The target is a DUF86 domain-containing protein from the Microgenomates group.

Target sequence: MKKIPTPYLEDILKSIQLIEAYLEKIDKNKQIFEADTEKQDSIIRRLEIIGEATKRLRTDFTDQFANIPWRKMTGMRDVLIHDYDEVDLELVWNVVIDELPELKRSINKIIAADSSI

Starting binder sequence: SLEEIYDEIEEIDDAVFVAARSVQRMIKKEGDPEKKEELKALWKILLEIDEKLMDILEVIEDAIEEAQ

Predicted starting complex, target first:
């Protein structure tokens, strides 16, 4: 029986929830985000943690949920912290506003399906 | 407790990450090529520390799960 990766999925959800709380504190305003280095750093840190937690997921698990962009998530640290250059804040904003809500729903469905058995 | 150690290490890693981001911003503003290279070296060390601390968090998390 394949081991359910619940601890890693919970790490991903926790990080998404923290990002959501940070976004609420700035009213989901992109201009405020671009001026607030504390929120930028907090959000980027949580995205790094998401990427690291995703790397610990087995391929036989991630193949069952191919609709989730696992490869993009595992590369997140390298994309966000590629070199000494400033992080691409436009990319960070697009990820947290446009992509994380669907990722959160997908992860919650996986966890809910496991507990209903 | 392992959970308390996890929280302590995570707090340290959060601070290291913030420090790395602060150095990154200093690199952008630094005009002296020699000082800029020193800041880049510091930035790389901070990122190596961040990576090791995340490895430690993984070890602690696995130990907590095995104790259940």
């Amino acid at each position: 029986m394949k081991k359910i990766p619940t601890p890693y999925l919970e790490d991903i959800l926790k990080s998404i929830q923290l990002i959501e709380a940070y976004l609420e504190k700035i009213d989901k305003n992109k201009q405020i985000f671009e001026a607030d280095t504390e929120k930028q750093d907090s959000i980027i840190r949580r995205l790094e943690i998401i990427g690291e937690a995703t790397k610990r997921l087995r391929t036989d698990f991630t193949d069952q949920f191919a609709n989730i962009p696992w490869r993009k998530m595992t590369g997140m640290r390298d994309v966000l912290i590629h070199d000494y250059d400033e992080v691409d804040l436009e990319l960070v904003w697009n990820v947290v506003i446009d992509e994380l809500p669907e990722l959160k729903r997908s992860i919650n469905k996986i966890i809910a399906a496991d507990s209903s058995i | 407790s392992l959970e308390e150690i996890y929280d302590e290490i995570e707090e340290i890693d959060d601070a290291v990450f913030v420090a790395a981001r602060s150095v990154q911003r200093m690199i952008k503003k630094e005009g002296d090529p020699e000082k800029k290279e020193e800041l880049k070296a510091l930035w790389k060390i901070l990122l190596e520390i961040d990576e090791k601390l995340m490895d430690i968090l993984e070890v602690i998390e696995d130990a907590i799960e095995e104790a259940q």

Every structure and every change in binding described here is a prediction, not a measurement.

Problem: Would glutamate in place of Phe17, with tyrosine in place of Trp43, hurt how the binder sticks to the target?

Solution: Yes, it is predicted to hurt badly, and the starting design remains the parent. Phe17, on the binder's first helix, lies against the target's Asp41, Ile44, Arg45, Glu48 and Ile81. Trp43, on the second, covers target Ile81, Asp83 and Tyr84. The variant has no reliable bound structure. Putting a carboxylate between two target acids is a plausible cause, though either mutation could contribute.

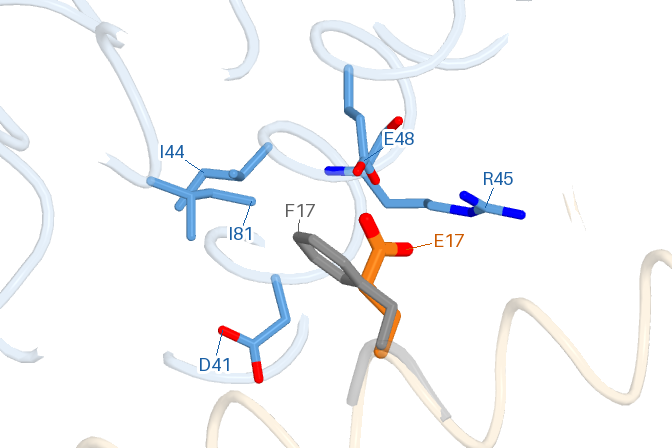
Glutamate in place of Phe17, overlaid on the parent's pose near target Asp41, Arg45 and Glu48, with the old side chain gray, the new one orange and target residues blue. Each close-up shows one of several predicted models, with close polar atoms joined by dashes; the text goes by what most predictions agree on, which may be fewer bonds.

Problem: Is threonine in place of Asp14 a help, a hindrance or neither?

Solution: A predicted hindrance. Asp14, on the first helix, forms salt bridges with target Arg45 and Arg46, whereas threonine keeps only a hydrogen bond to Arg45. The binder's Glu10 picks up a bridge to Arg45, apparently without making up the loss. These arginines seem to want a negative charge opposite them.

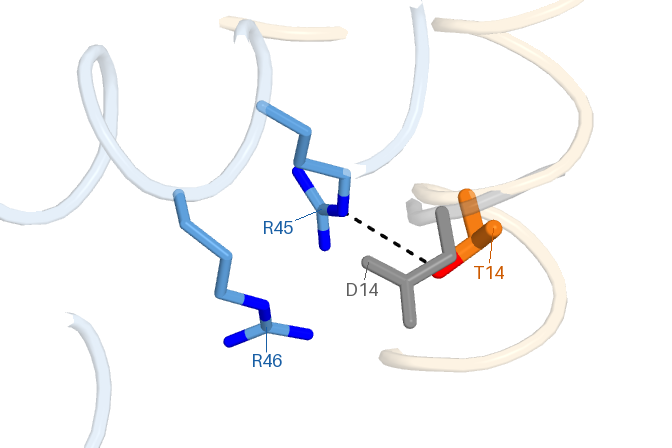
Threonine in place of Asp14, beside target Arg45 and Arg46.

Problem: Does tyrosine in place of Phe17, with alanine in place of Met54, disrupt association with the target?

Solution: Yes, the prediction is severe disruption, with no dependable placement of the binder. Tyrosine adds a hydroxyl to a closely surrounded ring, while alanine removes the second-helix side chain that rests on target Glu48 and Glu52. Crowding, lost packing or both could be responsible.

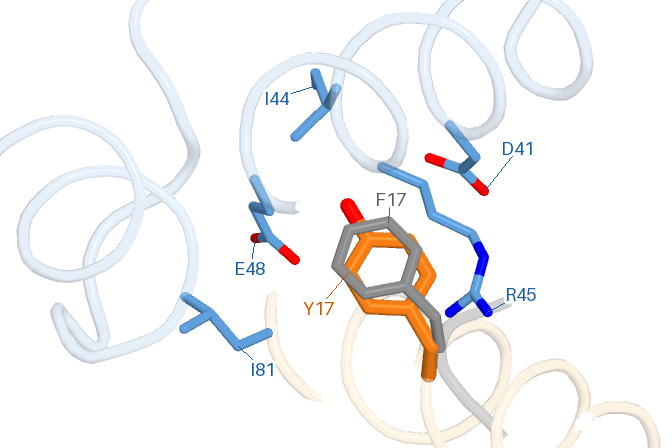
Tyrosine in place of Phe17, among target Asp41, Ile44, Arg45, Glu48 and Ile81.

Problem: Where does a design with leucine in place of Phe17 and glutamate in place of both Arg21 and Arg25 stand relative to the parent?

Solution: Far behind in predicted binding. Both arginines project from the first helix to pair with target Asp41, and Arg21 also touches target Val87, Arg25 target Thr37. Reversing their charges would turn attraction into repulsion, while leucine lacks the ring's broad face. No trustworthy complex emerges to separate these effects.

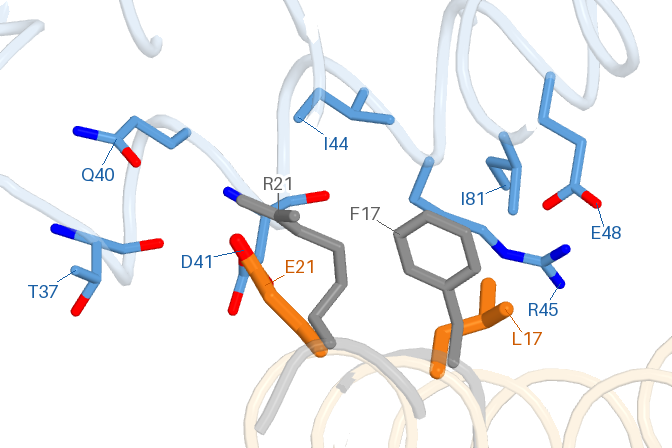
Leucine in place of Phe17 and glutamate in place of Arg21, overlaid on the parent's pose near target Asp41, Ile44 and Ile81.

Problem: Would histidine in place of Asp50, with lysine in place of Glu61, make the binder better?

Solution: Probably not; predicted binding looks unchanged, so the parent stays. Both second-helix acids have mixed surroundings. Asp50 pairs with target Arg45 and Arg77 but sits near Glu48, and Glu61 pairs with target Arg56 but sits near Asp11. Histidine instead packs against Glu48 and hydrogen-bonds to it, while lysine bridges to Asp11 and leans on target Tyr8. These gains may be offset by the lost arginine pairings and by contacts that slip at the binder's Glu10, Asp13 and Phe17.

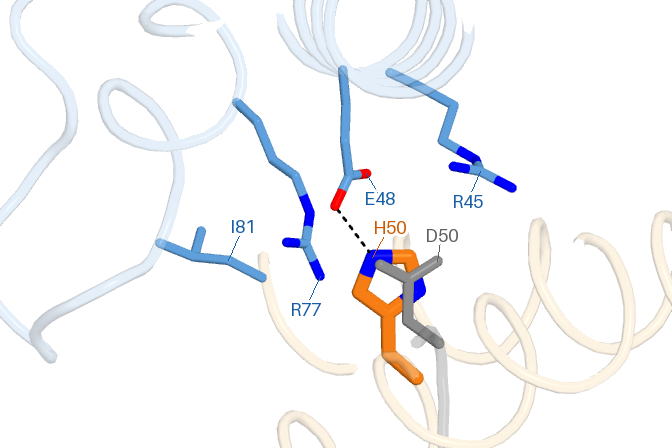
Histidine in place of Asp50, near target Arg45, Glu48 and Arg77.

Problem: Would glutamate in place of Asp13, histidine in place of Arg25 and valine in place of Glu61 hurt binding?

Solution: Yes, they are predicted to hurt greatly, leaving the binding arrangement uncertain. Asp13, on the first helix, pairs with target Arg45; glutamate keeps the charge but lengthens its reach. Histidine and valine are poorly equipped to maintain the bridges to target Asp41 and Arg56. No single mutation can be blamed.

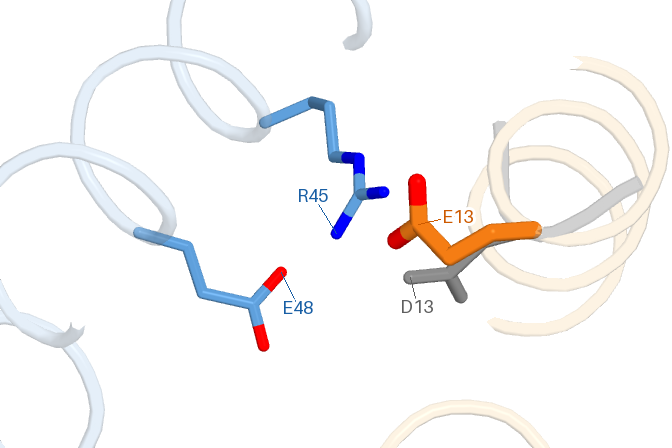
Glutamate in place of Asp13, overlaid on the parent's pose beside target Arg45 and Glu48.

Problem: What is the verdict on serine in place of Met54: help, hindrance or neither?

Solution: A hindrance, by prediction. Methionine lies along target Glu48 and Glu52, whereas serine merely grazes target Arg56. Even charged side chains have nonpolar stems, and a long, flexible methionine probably covers them in a way that serine cannot.

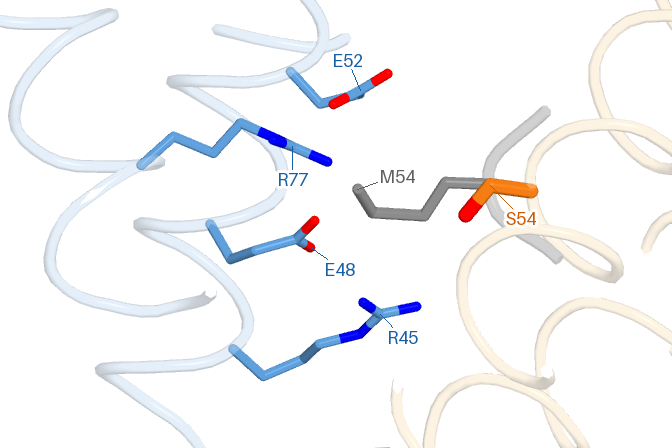
Serine in place of Met54, near target Glu48, Glu52 and Arg77.

Problem: Does phenylalanine in place of Trp43, with glycine in place of Glu58, disrupt association?

Solution: No, association is predicted to improve, and this design becomes the parent. Phenylalanine reaches the same target loop residues as tryptophan, Ile81, Asp83 and Tyr84, so a smaller ring seems sufficient. Glycine, on the second helix, gives up a salt bridge to target Arg56 and hardly meets that residue. The contacts do not explain the gain, nor show which mutation earns it.

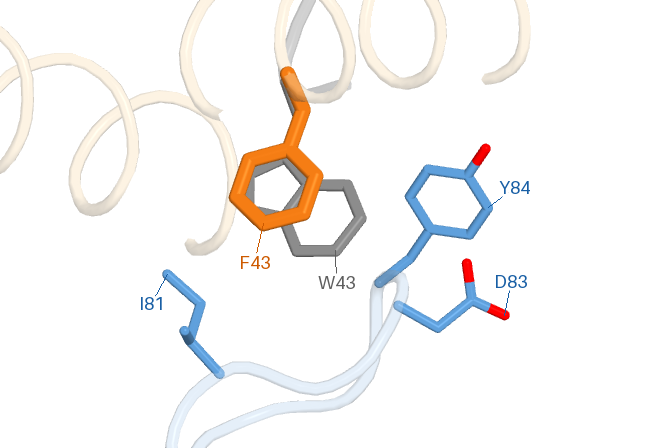
Phenylalanine in place of Trp43, against target Ile81, Asp83 and Tyr84.

Problem: How does a design with asparagine in place of Arg21 and aspartate in place of Gly58 compare with the parent?

Solution: It is predicted to fall far behind, with no convincing bound structure. Asparagine has neither arginine's charge for target Asp41 nor its reach toward target Val87. Aspartate returns an acid to the vicinity of target Arg56, where the starting design accommodated one. That makes losing Arg21 the likelier cause, though it is not tested alone.

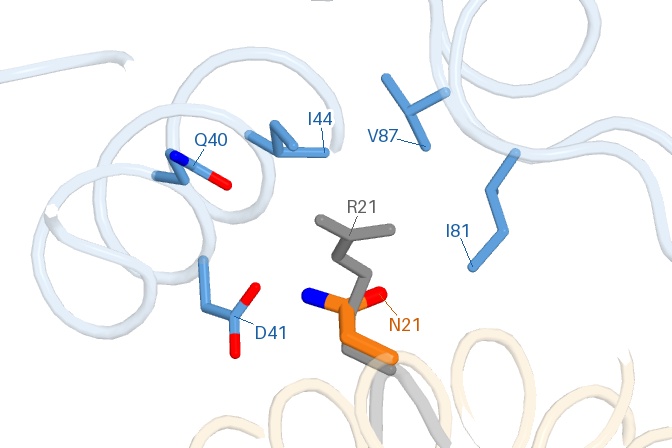
Asparagine in place of Arg21, overlaid on the parent's pose near target Asp41 and Val87.

Problem: Would glutamine in place of Phe17, with glutamate in place of Ile27, make a better binder?

Solution: Probably not; it looks much worse in the prediction, and its position on the target is unresolved. Phe17 packs against target Asp41, Ile44, Arg45 and Glu48, and Ile27, farther along the first helix, against target Tyr84. Both mutations put polar groups where hydrocarbon lay, which may make burying these surfaces less rewarding.

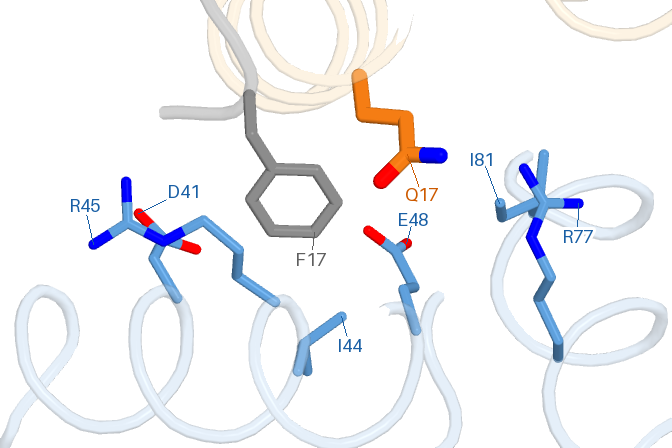
Glutamine in place of Phe17, among target Asp41, Ile44, Arg45 and Glu48.

Problem: Would serine in place of Arg21, with phenylalanine in place of Glu61, hurt the binder's hold?

Solution: Yes, the predicted harm is large, and no credible complex results. In this parent, Glu61 rests on target Pro7 and Tyr8 near Asp11, a setting that might suit a nonpolar residue. Serine, however, cannot reproduce Arg21's bridge to target Asp41. That recurring loss is a suspect, but the ring may also fit poorly.

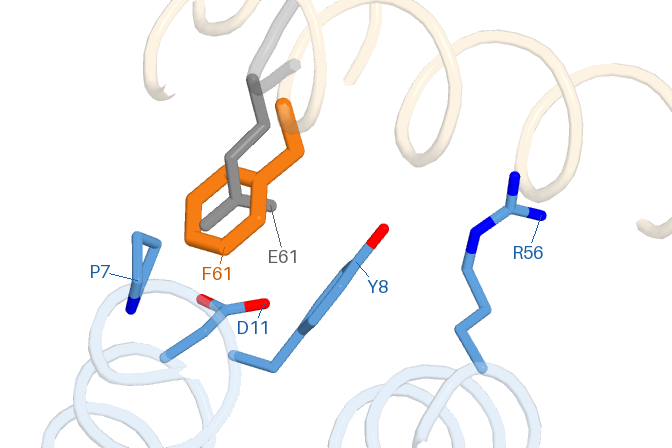
Phenylalanine in place of Glu61, near target Pro7, Tyr8, Asp11 and Arg56.

Problem: Is glutamine in place of Phe17, with glycine in place of Asp62, a help, a hindrance or neither?

Solution: A large predicted hindrance, without a reliable bound arrangement. Glycine removes the side chain of a second-helix residue that hydrogen-bonds to target Tyr8, and may loosen the helix. Still, every design so far that replaces Phe17 fares very badly, whatever accompanies the change, suggesting that this ring anchors the interface.

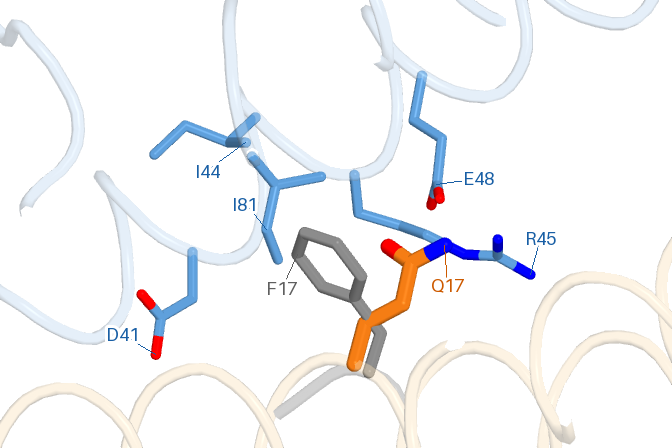
Glutamine in place of Phe17, overlaid on the parent's pose among target Asp41, Ile44, Arg45, Glu48 and Ile81.

Problem: Does histidine in place of Asp50, with tyrosine in place of Glu65, disrupt association?

Solution: No, stronger association is predicted, and both mutations enter the parent. Histidine again exchanges bridges to target Arg45 and Arg77 for packing and a hydrogen bond with Glu48. Near the binder's end, Glu65 pairs with target Lys3 and touches Pro7. Tyrosine instead spreads across target Lys3, Pro5, Pro7 and Tyr8 and hydrogen-bonds with Lys3, as the binder's Gln68 now does too. This broader coverage is an appealing explanation, but histidine may share the credit.

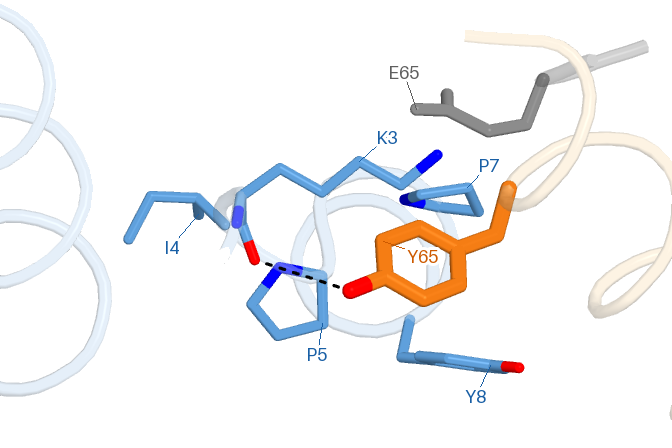
Tyrosine in place of Glu65, beside target Lys3, Pro5, Pro7 and Tyr8.

Problem: Where does alanine in place of Leu57 leave the design relative to the parent?

Solution: Ahead in predicted binding, so it is carried forward. Leu57, on the second helix, only brushes target Arg45, and alanine makes no lasting contact. The differences appear at other binder residues: His50 now packs against Arg45, Glu10 switches its bridge from target Arg46 to Arg45, and Gly58's backbone hydrogen-bonds to target Arg56. Removing bulk may let the neighbors settle more comfortably.

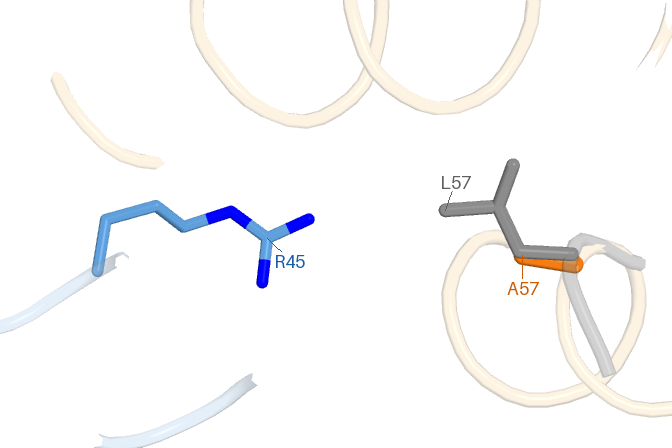
Alanine in place of Leu57, near target Arg45.

Problem: Would histidine in place of Tyr6, with alanine in place of Met54, improve the binder?

Solution: Probably not; the prediction is worse. Tyr6, early in the first helix, hydrogen-bonds to target Asp11, a link the shorter histidine does not sustain. Met54 here packs against target Glu48, Glu52 and Arg77, while alanine scarcely reaches the latter two. This agrees with the cost of serine at position 54, though losing Tyr6 may also matter.

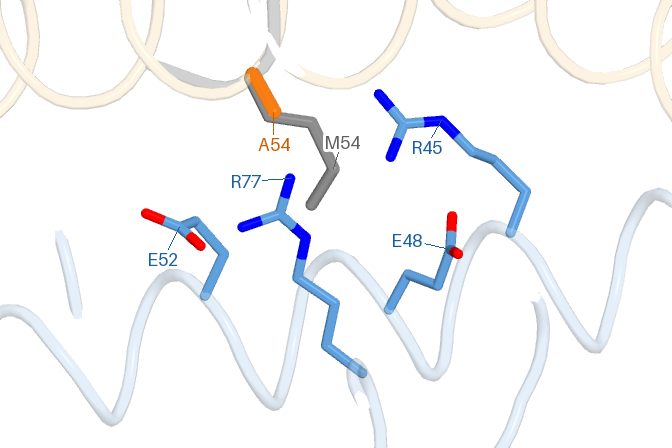
Alanine in place of Met54, near target Glu48, Glu52 and Arg77.

Problem: Would phenylalanine in place of Val18, glutamate in place of Val59 and leucine in place of Glu61 hurt binding?

Solution: No, together they should help, by prediction, and all three join the parent. On the first helix, phenylalanine packs against target Asp41 and Ser42, where valine only skims Asp41. Leucine keeps the contact with target Pro7 and Tyr8 without placing a negative charge beside Asp11. Position 59 remains marginal to target Arg56. Elsewhere, the binder's Asp55 gains a bridge to target Arg77, and its Asp62 packs against Arg56. Added packing and reduced repulsion are both plausible contributors.

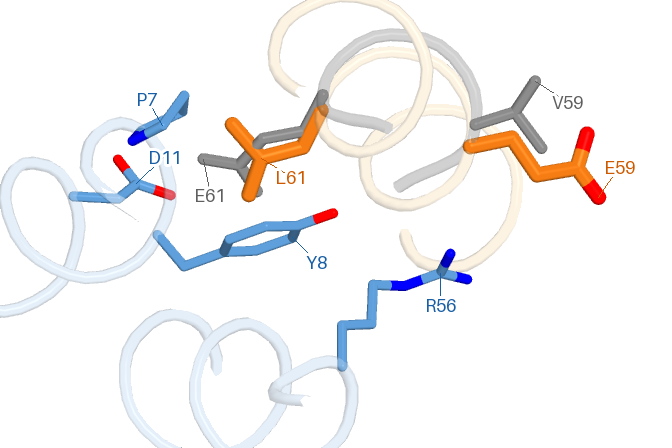
Leucine in place of Glu61 and glutamate in place of Val59, near target Pro7, Tyr8, Asp11 and Arg56.

Problem: Does asparagine in place of Leu61, with histidine in place of Gln68, count as a help, a hindrance or neither?

Solution: A predicted hindrance. Asparagine still touches target Pro7 and Tyr8 and even adds a hydrogen bond to Asp11. At the binder's tip, histidine keeps the backbone hydrogen bond to target Lys3 but loses glutamine's packing on Pro7. The binder's Asp62 also stops packing against target Arg56. The new hydrogen bond apparently cannot compensate for poorer nonpolar contact.

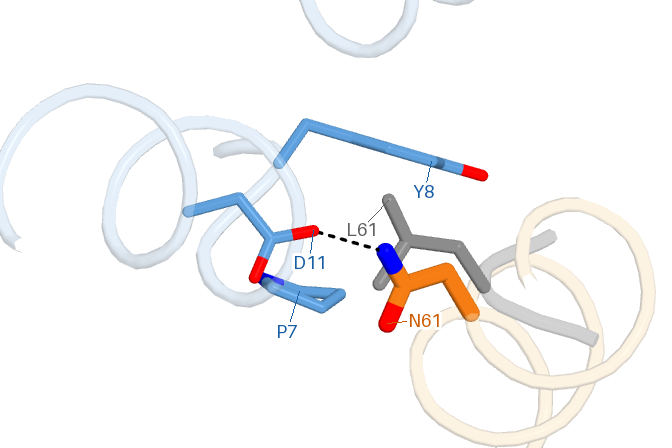
Asparagine in place of Leu61, beside target Pro7, Tyr8 and Asp11.

Problem: Does phenylalanine in place of Tyr65 disrupt association?

Solution: No, predicted association is essentially unaffected, and the parent keeps tyrosine. Phenylalanine covers the same target Lys3, Pro5, Pro7 and Tyr8, and its backbone still bonds to Lys3. The hydroxyl's hydrogen bond to the Lys3 backbone disappears, as does some packing by the binder's Leu47 and Asp62. The ring therefore seems to matter more than the hydroxyl.

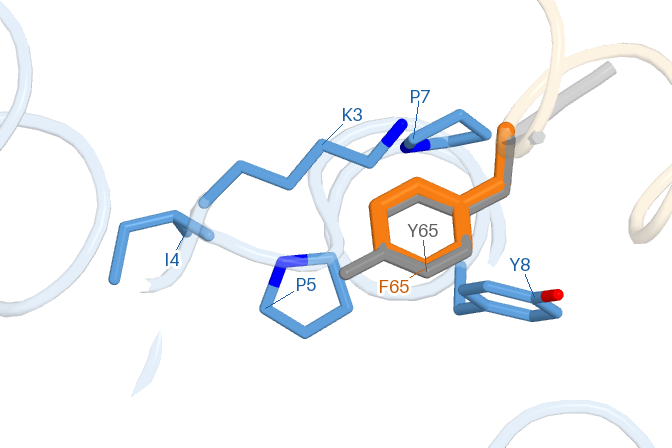
Phenylalanine in place of Tyr65, beside target Lys3, Pro5, Pro7 and Tyr8.

Problem: Where does a design with tyrosine in place of Phe18 and alanine in place of Lys44 stand against the parent?

Solution: About level in predicted binding, so neither mutation is kept. Tyrosine rests on target Asp41 and Ser42 just as phenylalanine does. Lys44, on the second helix, has only a glancing contact with target Tyr84, which alanine loses. Position 18 seems to accept either ring, and the lysine appears to contribute little.

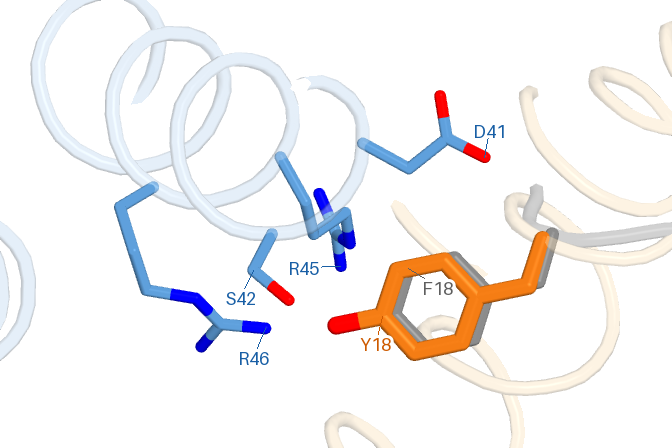
Tyrosine in place of Phe18, beside target Asp41 and Ser42.

The best design overall is the last parent, predicted to bind far better than the start, with a confidently modelled interface. It carries the new residues Phe18, Phe43, His50, Ala57, Gly58, Glu59, Leu61 and Tyr65.

Final binder sequence: SLEEIYDEIEEIDDAVFFAARSVQRMIKKEGDPEKKEELKALFKILLEIHEKLMDIAGEILDAIYEAQ

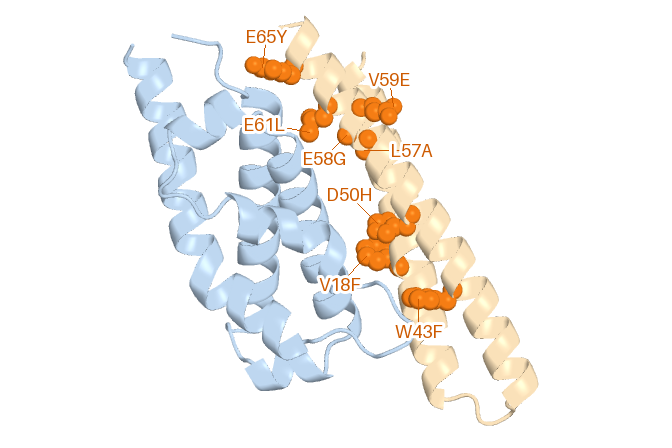
The final complex, with the target pale blue, the binder pale orange and the side chains that differ from the start as orange spheres.

The predictions favor a binder that sets Phe17 against the target surface around Ile44, Arg45 and Ile81, flanked by complementary charges: binder acids at 10, 13 and 14 facing target Arg45 and Arg46, and binder arginines at 21 and 25 facing target Asp41. Around this center, they favor rings at binder positions 18 and 43, histidine at 50 beside target Glu48, methionine's reach at 54, and small residues at 57 and 58. Toward the binder's end, leucine at 61 and an aromatic ring at 65 suit the target's patch of Pro5, Pro7 and Tyr8.

They argue against removing the charge at binder position 14, shortening Met54, or replacing Phe17 or Arg21. Only the mutations at 14, 54, 57 and 65 are tested singly, so the other preferences are inferences from combinations.